Engineer: The target is a PE family protein from Amycolatopsis sacchari, possibly just one domain of it, and the binder is an antibody Fv.

Target sequence: MSDTAEYYTKLRDRAAKLAQSLDDAVVALAVTHIDVEEIGKGDIGDEAEMSETSLEDLRRCVANAAFHVRMAEQINNSYLRDLSGYLENLGLDVTRASSGRAG

Starting design: VH: EVQLVESGGALVQPGRSLRLSCAASGFTFDDRAFHWVRQAPGKGLEWVSGIRTVTGEIGYADSVKGRFTISRDNAKNSLYLQVNSLRAEDTALYYCVKQDGPEVDPGTGVSYNVYWGQGTLVTVSS VL: DIVMTQFPLSLPVTPGEPASISCRSSQSFYYNKRRAYLDWYLQKPGQSPQLLIYLVSVRASGVPDRFSGSGSGTDFTLKISRVEAEDVGVYYCMQSSEGLTFGQGTRLEIK

This is the structural model for those sequences.
Amino acid sequence: MSDTAEYYTKLRDRAAKLAQSLDDAVVALAVTHIDVEEIGKGDIGDEAEMSETSLEDLRRCVANAAFHVRMAEQINNSYLRDLSGYLENLGLDVTRASSGRAG
Amino acid sequence: EVQLVESGGALVQPGRSLRLSCAASGFTFDDRAFHWVRQAPGKGLEWVSGIRTVTGEIGYADSVKGRFTISRDNAKNSLYLQVNSLRAEDTALYYCVKQDGPEVDPGTGVSYNVYWGQGTLVTVSS
Amino acid sequence: DIVMTQFPLSLPVTPGEPASISCRSSQSFYYNKRRAYLDWYLQKPGQSPQLLIYLVSVRASGVPDRFSGSGSGTDFTLKISRVEAEDVGVYYCMQSSEGLTFGQGTRLEIK
């Protein structure tokens, strides 16, 4: 019991760290997509011009990367939810701030 | 249709407790965080507490630490705030807020959504 | 803690004229050179707040292009190129890098 519960707690903690990293990557790709759109509108860069076709390809690459990272995030979040639920059913606390009991 | 409906606000005497609830519907649990934000009558917005959906990390404003407890029930798609030792300065309309992260939609580009409920009124009066 | 300070707190405008609202943070919280977790919200009379701008300058879905956001360092600005009657309400800036912190609000009114 104790060793098994400790093992699943470590897995949950690793999945939570991965969830944060994937979330950061989704945000970074969203910001990159915004920046590529601003380049295409002529808001940035006037001397090292990319063709409209090259900018569209770059935009597609960023969007595809974001889609796949988002899918990985959703899979890992489902895994994390399952791990957290398992630990709660064993009567173990999930990650929480040191505060009063939830109602 | 995303909906957040708060309840549990009441008129109470100082020192009493209430449990505020927020029922969420019309979406999945792929958001970044839920929050409670309050607004005293005629005043601005004040963050009270938040909980990150996936990790369960919790934060509180200094003004409510030790008195308020945020919690979430994923099975019921609900957010809660236990408000204890209420003071006159806690009088406010309490909003439930769902913060989704920015995402890239291949068809429309980047989207980012923050949803607010209608609020539930807590009045603390002697 | 990051403190957000808005100027002005009250902004009477003539319809059709531009408006500008400033927000200053007590410290930098930029994600990168151009982006920070800085939002602008509008709370119309009797309504819940609604998102206008996120990541300093990105308009939320359905927000008219007369609204624009900008920022540099600790200074952020919301501009309305031509104020319309539907724009009346209280505008808030908000950071979400460390918890959430709102500015005090700017009440925009038609004079």

Where does the antibody sit?

Analyst: On a largely helical surface, where target V27, A30, V31 and I34 form a nonpolar strip bordered by charged residues such as D23, D35, E38 and R70. Numbering runs sequentially along each chain. The structures and outcomes are all computed, with binding effects predicted from modelled interfaces rather than measured. Each trial is compared with the template, the best design so far.

Engineer: The first trial is heavy F29->Y/light R35->D, in the CDR1 loops. How does it fare?

Analyst: It ranks worse. Light R35 lies against target V31 and forms salt bridges with D35 and E38, whereas heavy F29 has no stable contact. Aspartate plausibly repels those acids, but the variant has no reliable pose and the edits come together, so blame is uncertain.

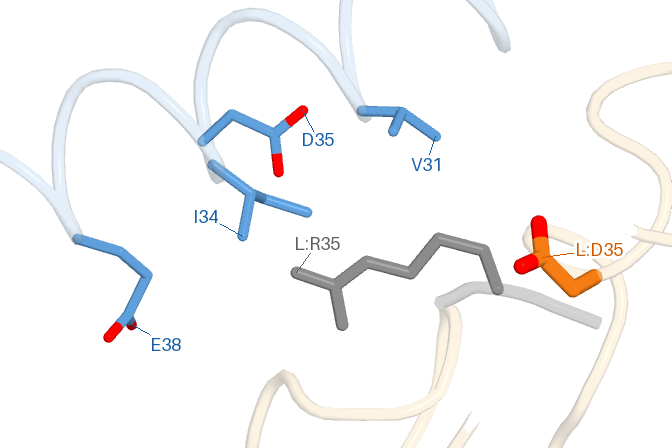
Light R35->D by target V31, I34, D35 and E38, with the old side chain gray, the new one orange and target residues blue. In every panel, a dashed line is a polar contact in that particular model; some don't hold up in repeat predictions, and the text doesn't count them.

Engineer: What about light L55->R, in CDR-L2?

Analyst: That is a large predicted loss. The leucine rests on target V31, and with arginine the model cannot settle on a pose. A long, charged side chain probably suits this nonpolar spot poorly.

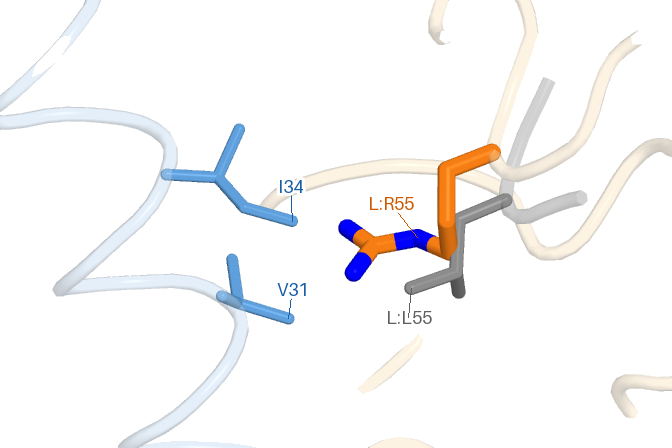
Light L55->R near target V31 and I34.

Engineer: And heavy R32->Y/G109->L?

Analyst: The pair ranks worse. Tyrosine cannot keep the salt bridge from heavy R32 to target D23, and leucine adds bulk where heavy G109 only grazes target H33 and E37. Either could matter, and there is no dependable pose to inspect.

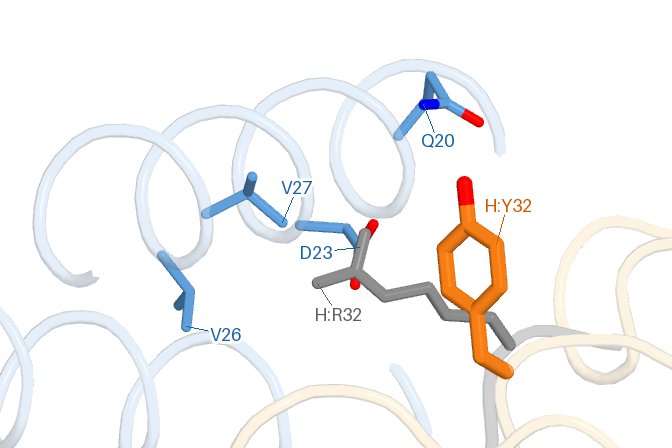
Heavy R32->Y with target Q20, D23, V26 and V27.

Engineer: What does light R34->S do?

Analyst: The ranking stays about level. Arginine pairs with target E38 and leans on I44, while serine merely brushes D35. New hydrogen bonds elsewhere, including backbone bonds from heavy I58 to target R96 and S98, may compensate. We keep the starting design.

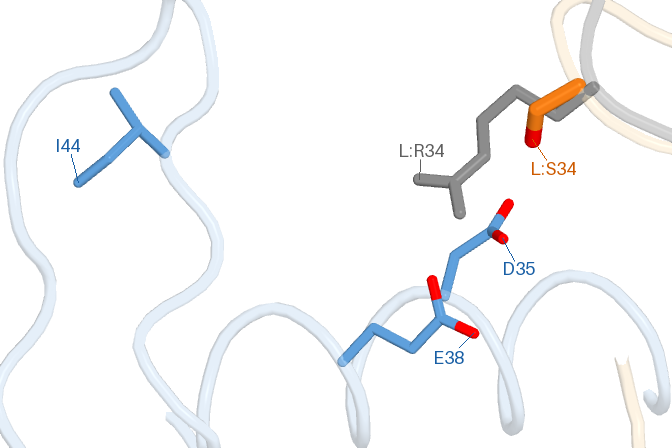
Light R34->S beside target D35, E38 and I44.

Engineer: How about heavy R32->Y/V104->L?

Analyst: This is a predicted gain, and it becomes the template. Heavy V104 contacts target A30, H33, A63 and A66; the longer leucine reaches V62 in place of A63, perhaps filling that mostly nonpolar patch better. Heavy Y32 gives up the bridge to target D23 and finds no lasting partner. The pose also moves, with heavy G56 and I58 making backbone hydrogen bonds to target R96. Neither edit can take sole credit, though tyrosine's presence here casts suspicion on heavy G109->L in the earlier pair.

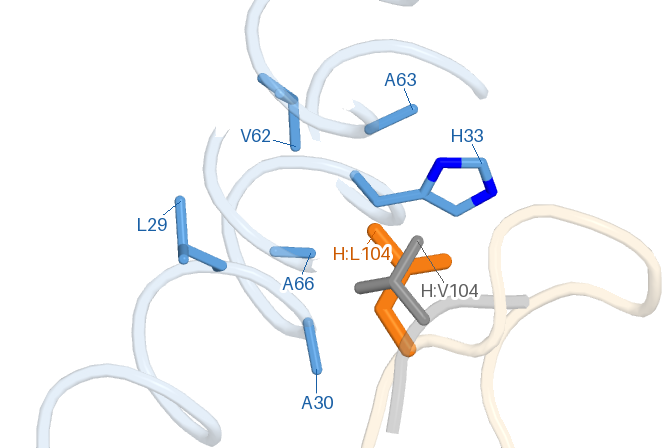
Heavy V104->L among target L29, A30, H33, V62, A63 and A66.

Engineer: On that template, what happens with heavy I58->T in CDR-H2?

Analyst: There is no clear predicted change. Isoleucine sits against target T95, with backbone bonds to R96 and S98, while threonine only skims that loop. The contacts don't explain why this costs so little. Isoleucine stays.

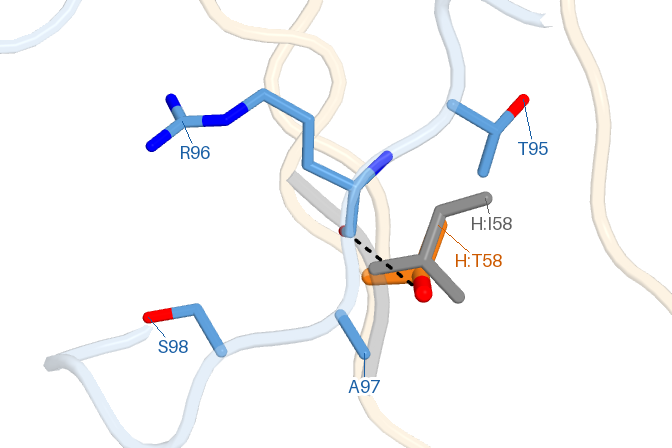
Heavy I58->T along target T95, R96, A97 and S98.

Engineer: Next is light S97->Y/L100->I, both in CDR-L3.

Analyst: It ranks about the same and is not kept. Light Y97 grazes target G100 and R101 just as serine does, and light I100 loses the leucine's faint touch on target A102. Both side chains seem peripheral.

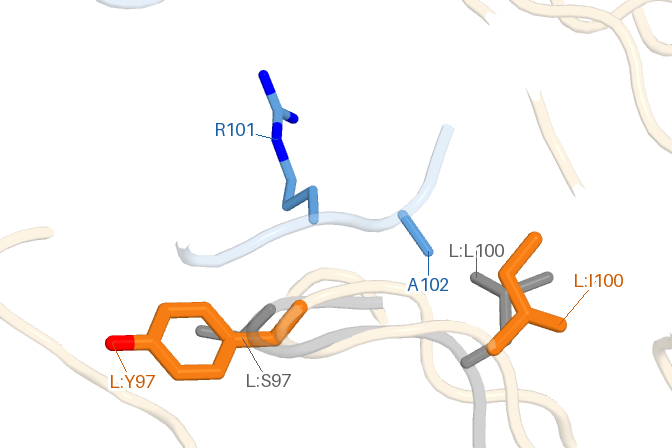
Light S97->Y/L100->I near target R101 and A102.

Engineer: What comes of heavy P102->L/light Y31->V?

Analyst: Neither a predicted gain nor a loss, so the template stands. Heavy L102 keeps proline's contact with target V27 and adds a backbone hydrogen bond to R70. Light V31 loses tyrosine's packing on target A28 and V31, along with its hydrogen bond to the A28 backbone. These changes may offset each other.

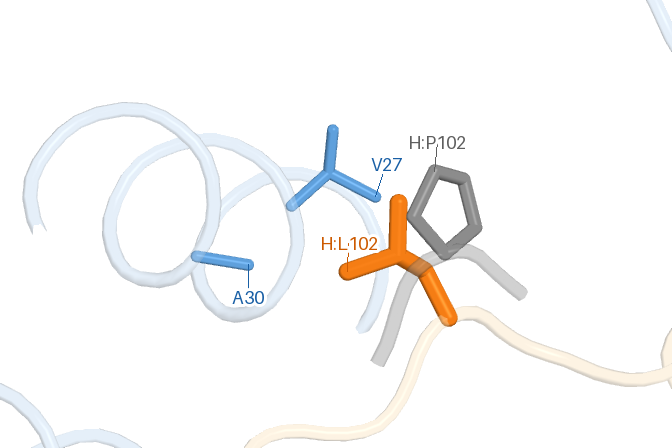
Heavy P102->L next to target V27 and A30.

Engineer: And light R34->L?

Analyst: It ranks worse. In this template the arginine pairs with target D35 and lies on I44, and leucine retains only a glancing touch on I44. The backbone bond between heavy G56 and target R96 also goes. Since serine is tolerated on the starting design, charge alone may not explain it; this acidic edge may prefer a polar side chain.

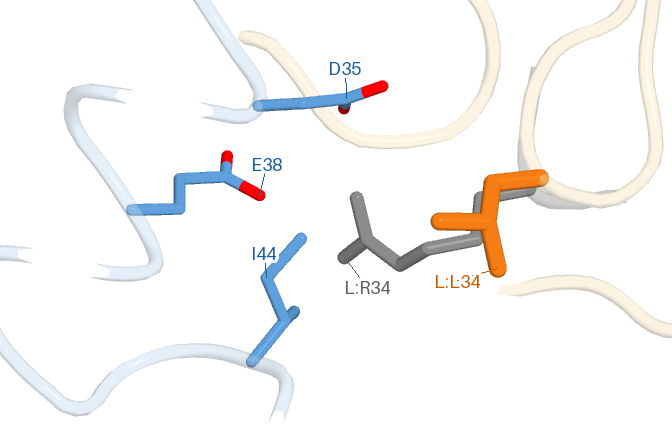
Light R34->L beside target D35, E38 and I44.

Engineer: Does heavy D30->E change anything?

Analyst: The predicted effect is negligible. Aspartate hardly reaches target N77 and R81, and glutamate holds no consistent contact, so a longer acid seems to offer nothing. The template is unchanged.

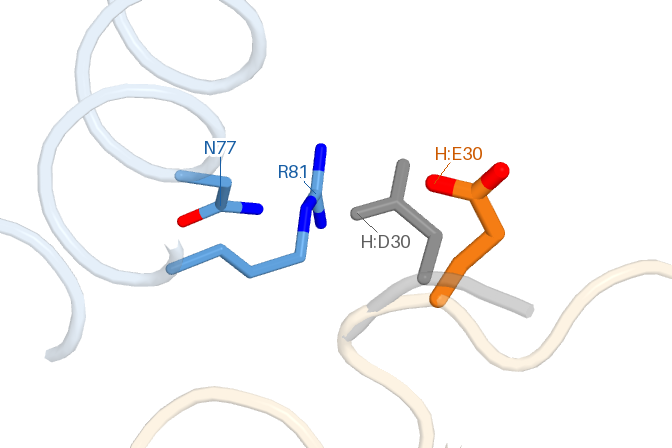
Heavy D30->E near target N77 and R81.

Engineer: How does light R35->Q do?

Analyst: It ranks far worse. Glutamine still lies against target V31, but the salt bridges to D35 and E38 vanish and the pose shifts. With packing preserved and charge removed, this single edit suggests the positive charge is what counts, which also fits the earlier aspartate result.

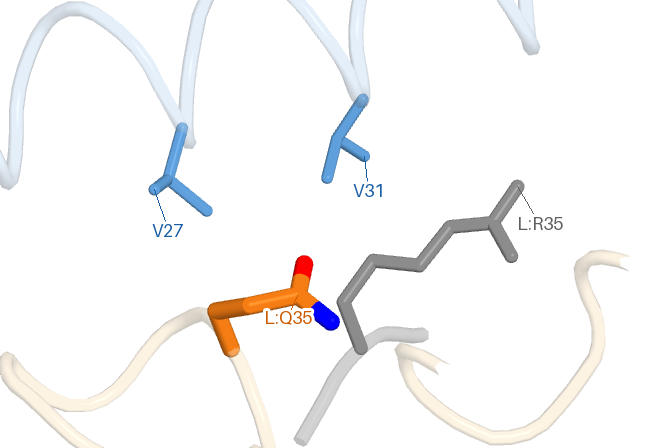
Light R35->Q with target V27 and V31, the old binder overlaid on the new pose.

Engineer: What about light L100->M?

Analyst: The ranking is essentially unchanged, and leucine stays. It scarcely meets target A102, and methionine makes no regular contact, so there seems little to win or lose here.

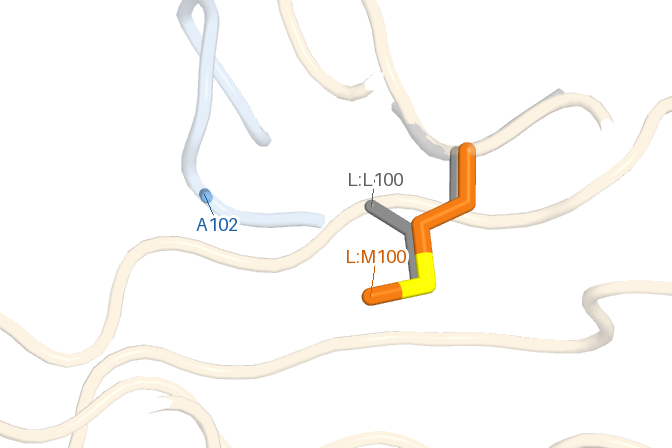
Light L100->M near target A102.

Engineer: And heavy G56->D, in CDR-H2?

Analyst: It ranks better and is carried forward. Glycine offers only its backbone bond to target R96. Aspartate keeps that, adds a salt bridge to target R12 and packs against V94. Those additions apparently outweigh sitting near the like charge of target E88.

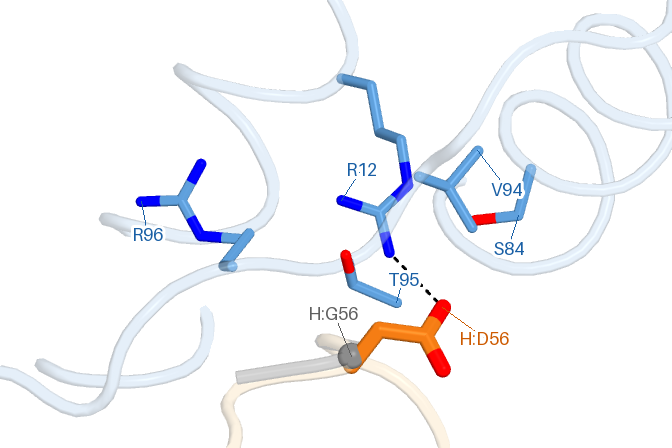
Heavy G56->D among target R12, S84, V94, T95 and R96.

Engineer: What is the outcome for heavy G101->R, in CDR-H3?

Analyst: A predicted gain, giving a new template. Glycine has no persistent contact, whereas arginine lays its aliphatic stem on target V26 and V27 and bridges to both D23 and E73. That probably suits a spot where nonpolar residues adjoin acids. It also gives target D23 a salt bridge again, after the loss of heavy R32.

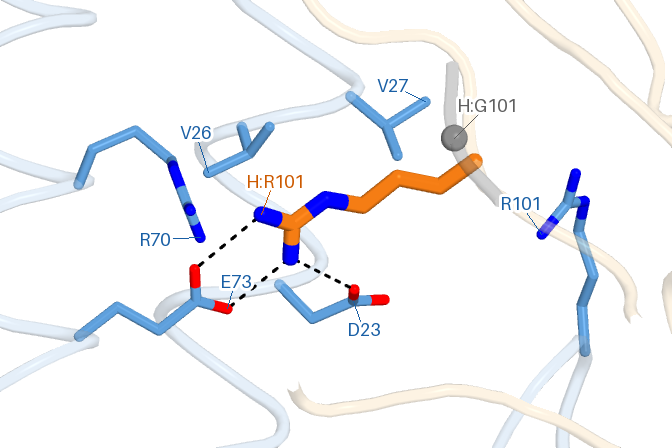
Heavy G101->R with target D23, V26, V27, R70, E73 and R101.

Engineer: Now heavy P102->V/light Y31->R?

Analyst: That combination ranks worse. Heavy V102 contacts target V27 more firmly than proline does, but light R31 loses the tyrosine's hold on target A28 and V31. The pose moves, and heavy D56 leaves target V94. Losing the tyrosine is tolerated in the earlier pair, so the cause could be the new charge, the valine's effect on the loop, or both.

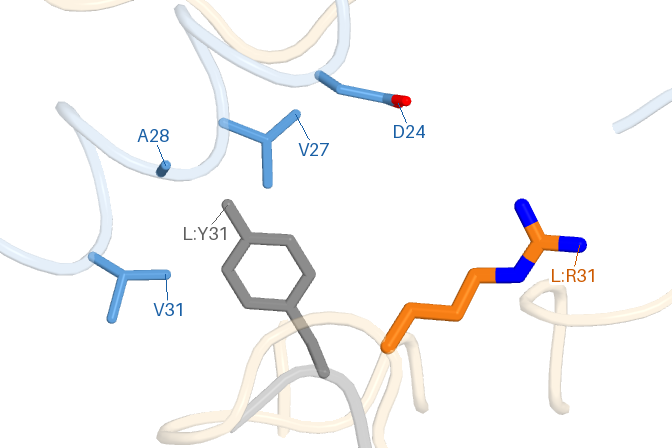
Light Y31->R near target D24, V27, A28 and V31.

Engineer: How does heavy E103->L/light R34->E compare?

Analyst: The prediction is a loss. Heavy L103 still touches target R70 but lacks glutamate's salt bridge to it and its packing on V26. Light E34 loses the bridge to target D35 and brings negative charge toward an acidic patch. Two charge pairs go at once, so their shares can't be separated.

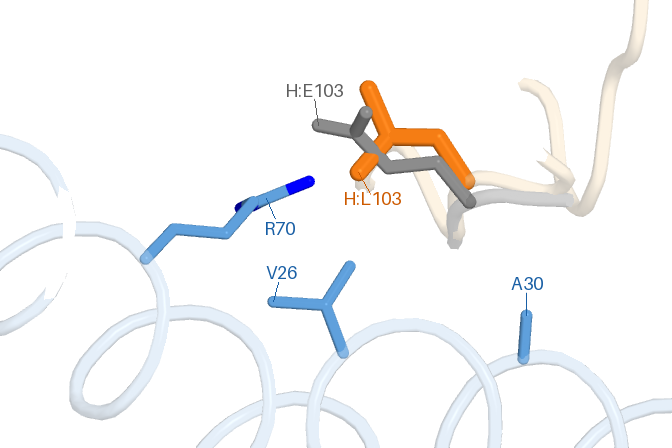
Heavy E103->L by target V26, A30 and R70.

Engineer: And heavy D31->E/D56->G?

Analyst: It ranks about even, so the template stays. Heavy G56 keeps the backbone bond to target R96 but loses R12 and V94. Heavy E31 brushes target N77 and escapes the aspartate's closeness to E73. Less repulsion there and at target E88 may balance the loss, or heavy D56 may matter less in this template.

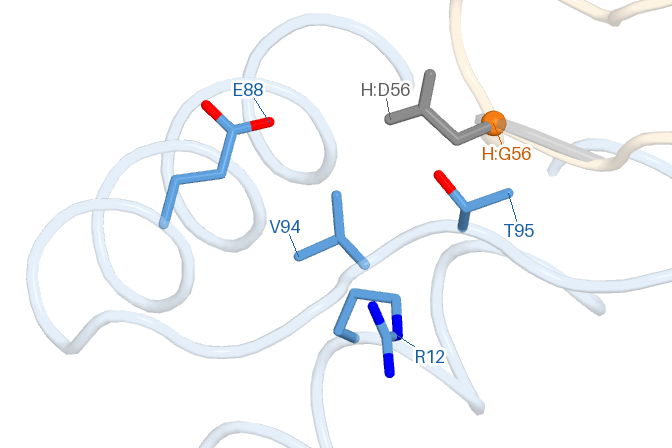
Heavy D56->G with target R12, E88, V94 and T95.

Engineer: What does light Y37->N do, in CDR-L1?

Analyst: No appreciable predicted change, and it is not kept. Tyrosine lies against target V27 and R101, and the shorter asparagine holds neither. Light Y31 picks up target V27, and light N32 hydrogen bonds to target D35, which may cover the gap.

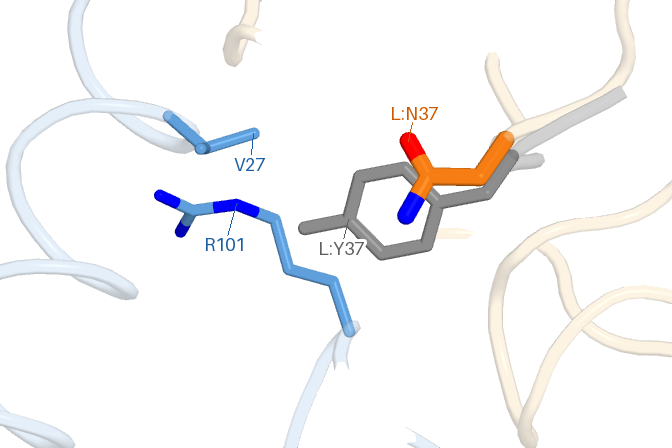
Light Y37->N near target V27 and R101.

Engineer: Which design is best overall?

Analyst: The one carrying heavy R32->Y/G56->D/G101->R/V104->L, with the light chain unchanged. It ranks far better than the start and has a confidently modelled interface, though whether it really binds is unknown.

Final design: VH: EVQLVESGGALVQPGRSLRLSCAASGFTFDDYAFHWVRQAPGKGLEWVSGIRTVTDEIGYADSVKGRFTISRDNAKNSLYLQVNSLRAEDTALYYCVKQDRPELDPGTGVSYNVYWGQGTLVTVSS VL: DIVMTQFPLSLPVTPGEPASISCRSSQSFYYNKRRAYLDWYLQKPGQSPQLLIYLVSVRASGVPDRFSGSGSGTDFTLKISRVEAEDVGVYYCMQSSEGLTFGQGTRLEIK

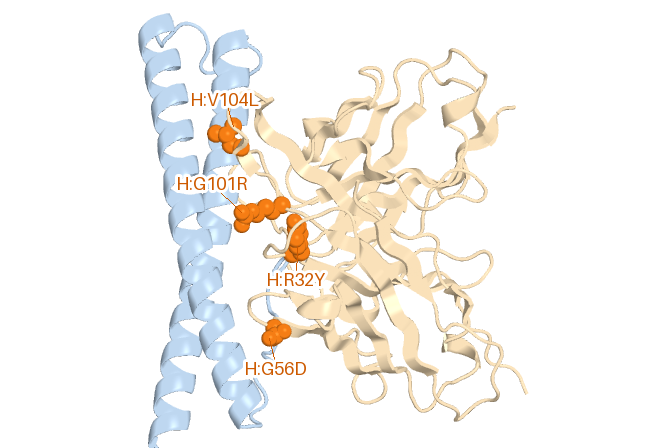
The whole final complex, target pale blue and binder pale orange, with side chains that differ from the start as orange spheres.

Engineer: So what does this target want from a binder?

Analyst: The predictions favor nonpolar cover over the helical strip, with matched charges around it. Arginine at light 35 pairs with target D35 and E38, and arginine at heavy 101 spans target D23, V26, V27 and E73. Aspartate at heavy 56 helps by reaching target R12, although it may be replaceable. Glutamate at heavy 103, opposite target R70, looks worth keeping, but is only altered as part of a pair.

For nonpolar cover, they favor leucine at light 55 on target V31 and, less certainly, leucine at heavy 104 by target H33, V62, A63 and A66. Heavy V110 and light V58 cover target I34 but are untested. Backbone bonds from CDR-H2 to target R96 and S98 extend the modelled interface.

Above all, the predictions argue against removing the positive charge at light 35 or putting arginine at light 55. Leucine at light 34 is also disfavored and, on evidence from paired edits only, so are acids at light 34 or 35 and bulk at heavy 109. The swaps tried at heavy 30 and light 97 and 100 offer little.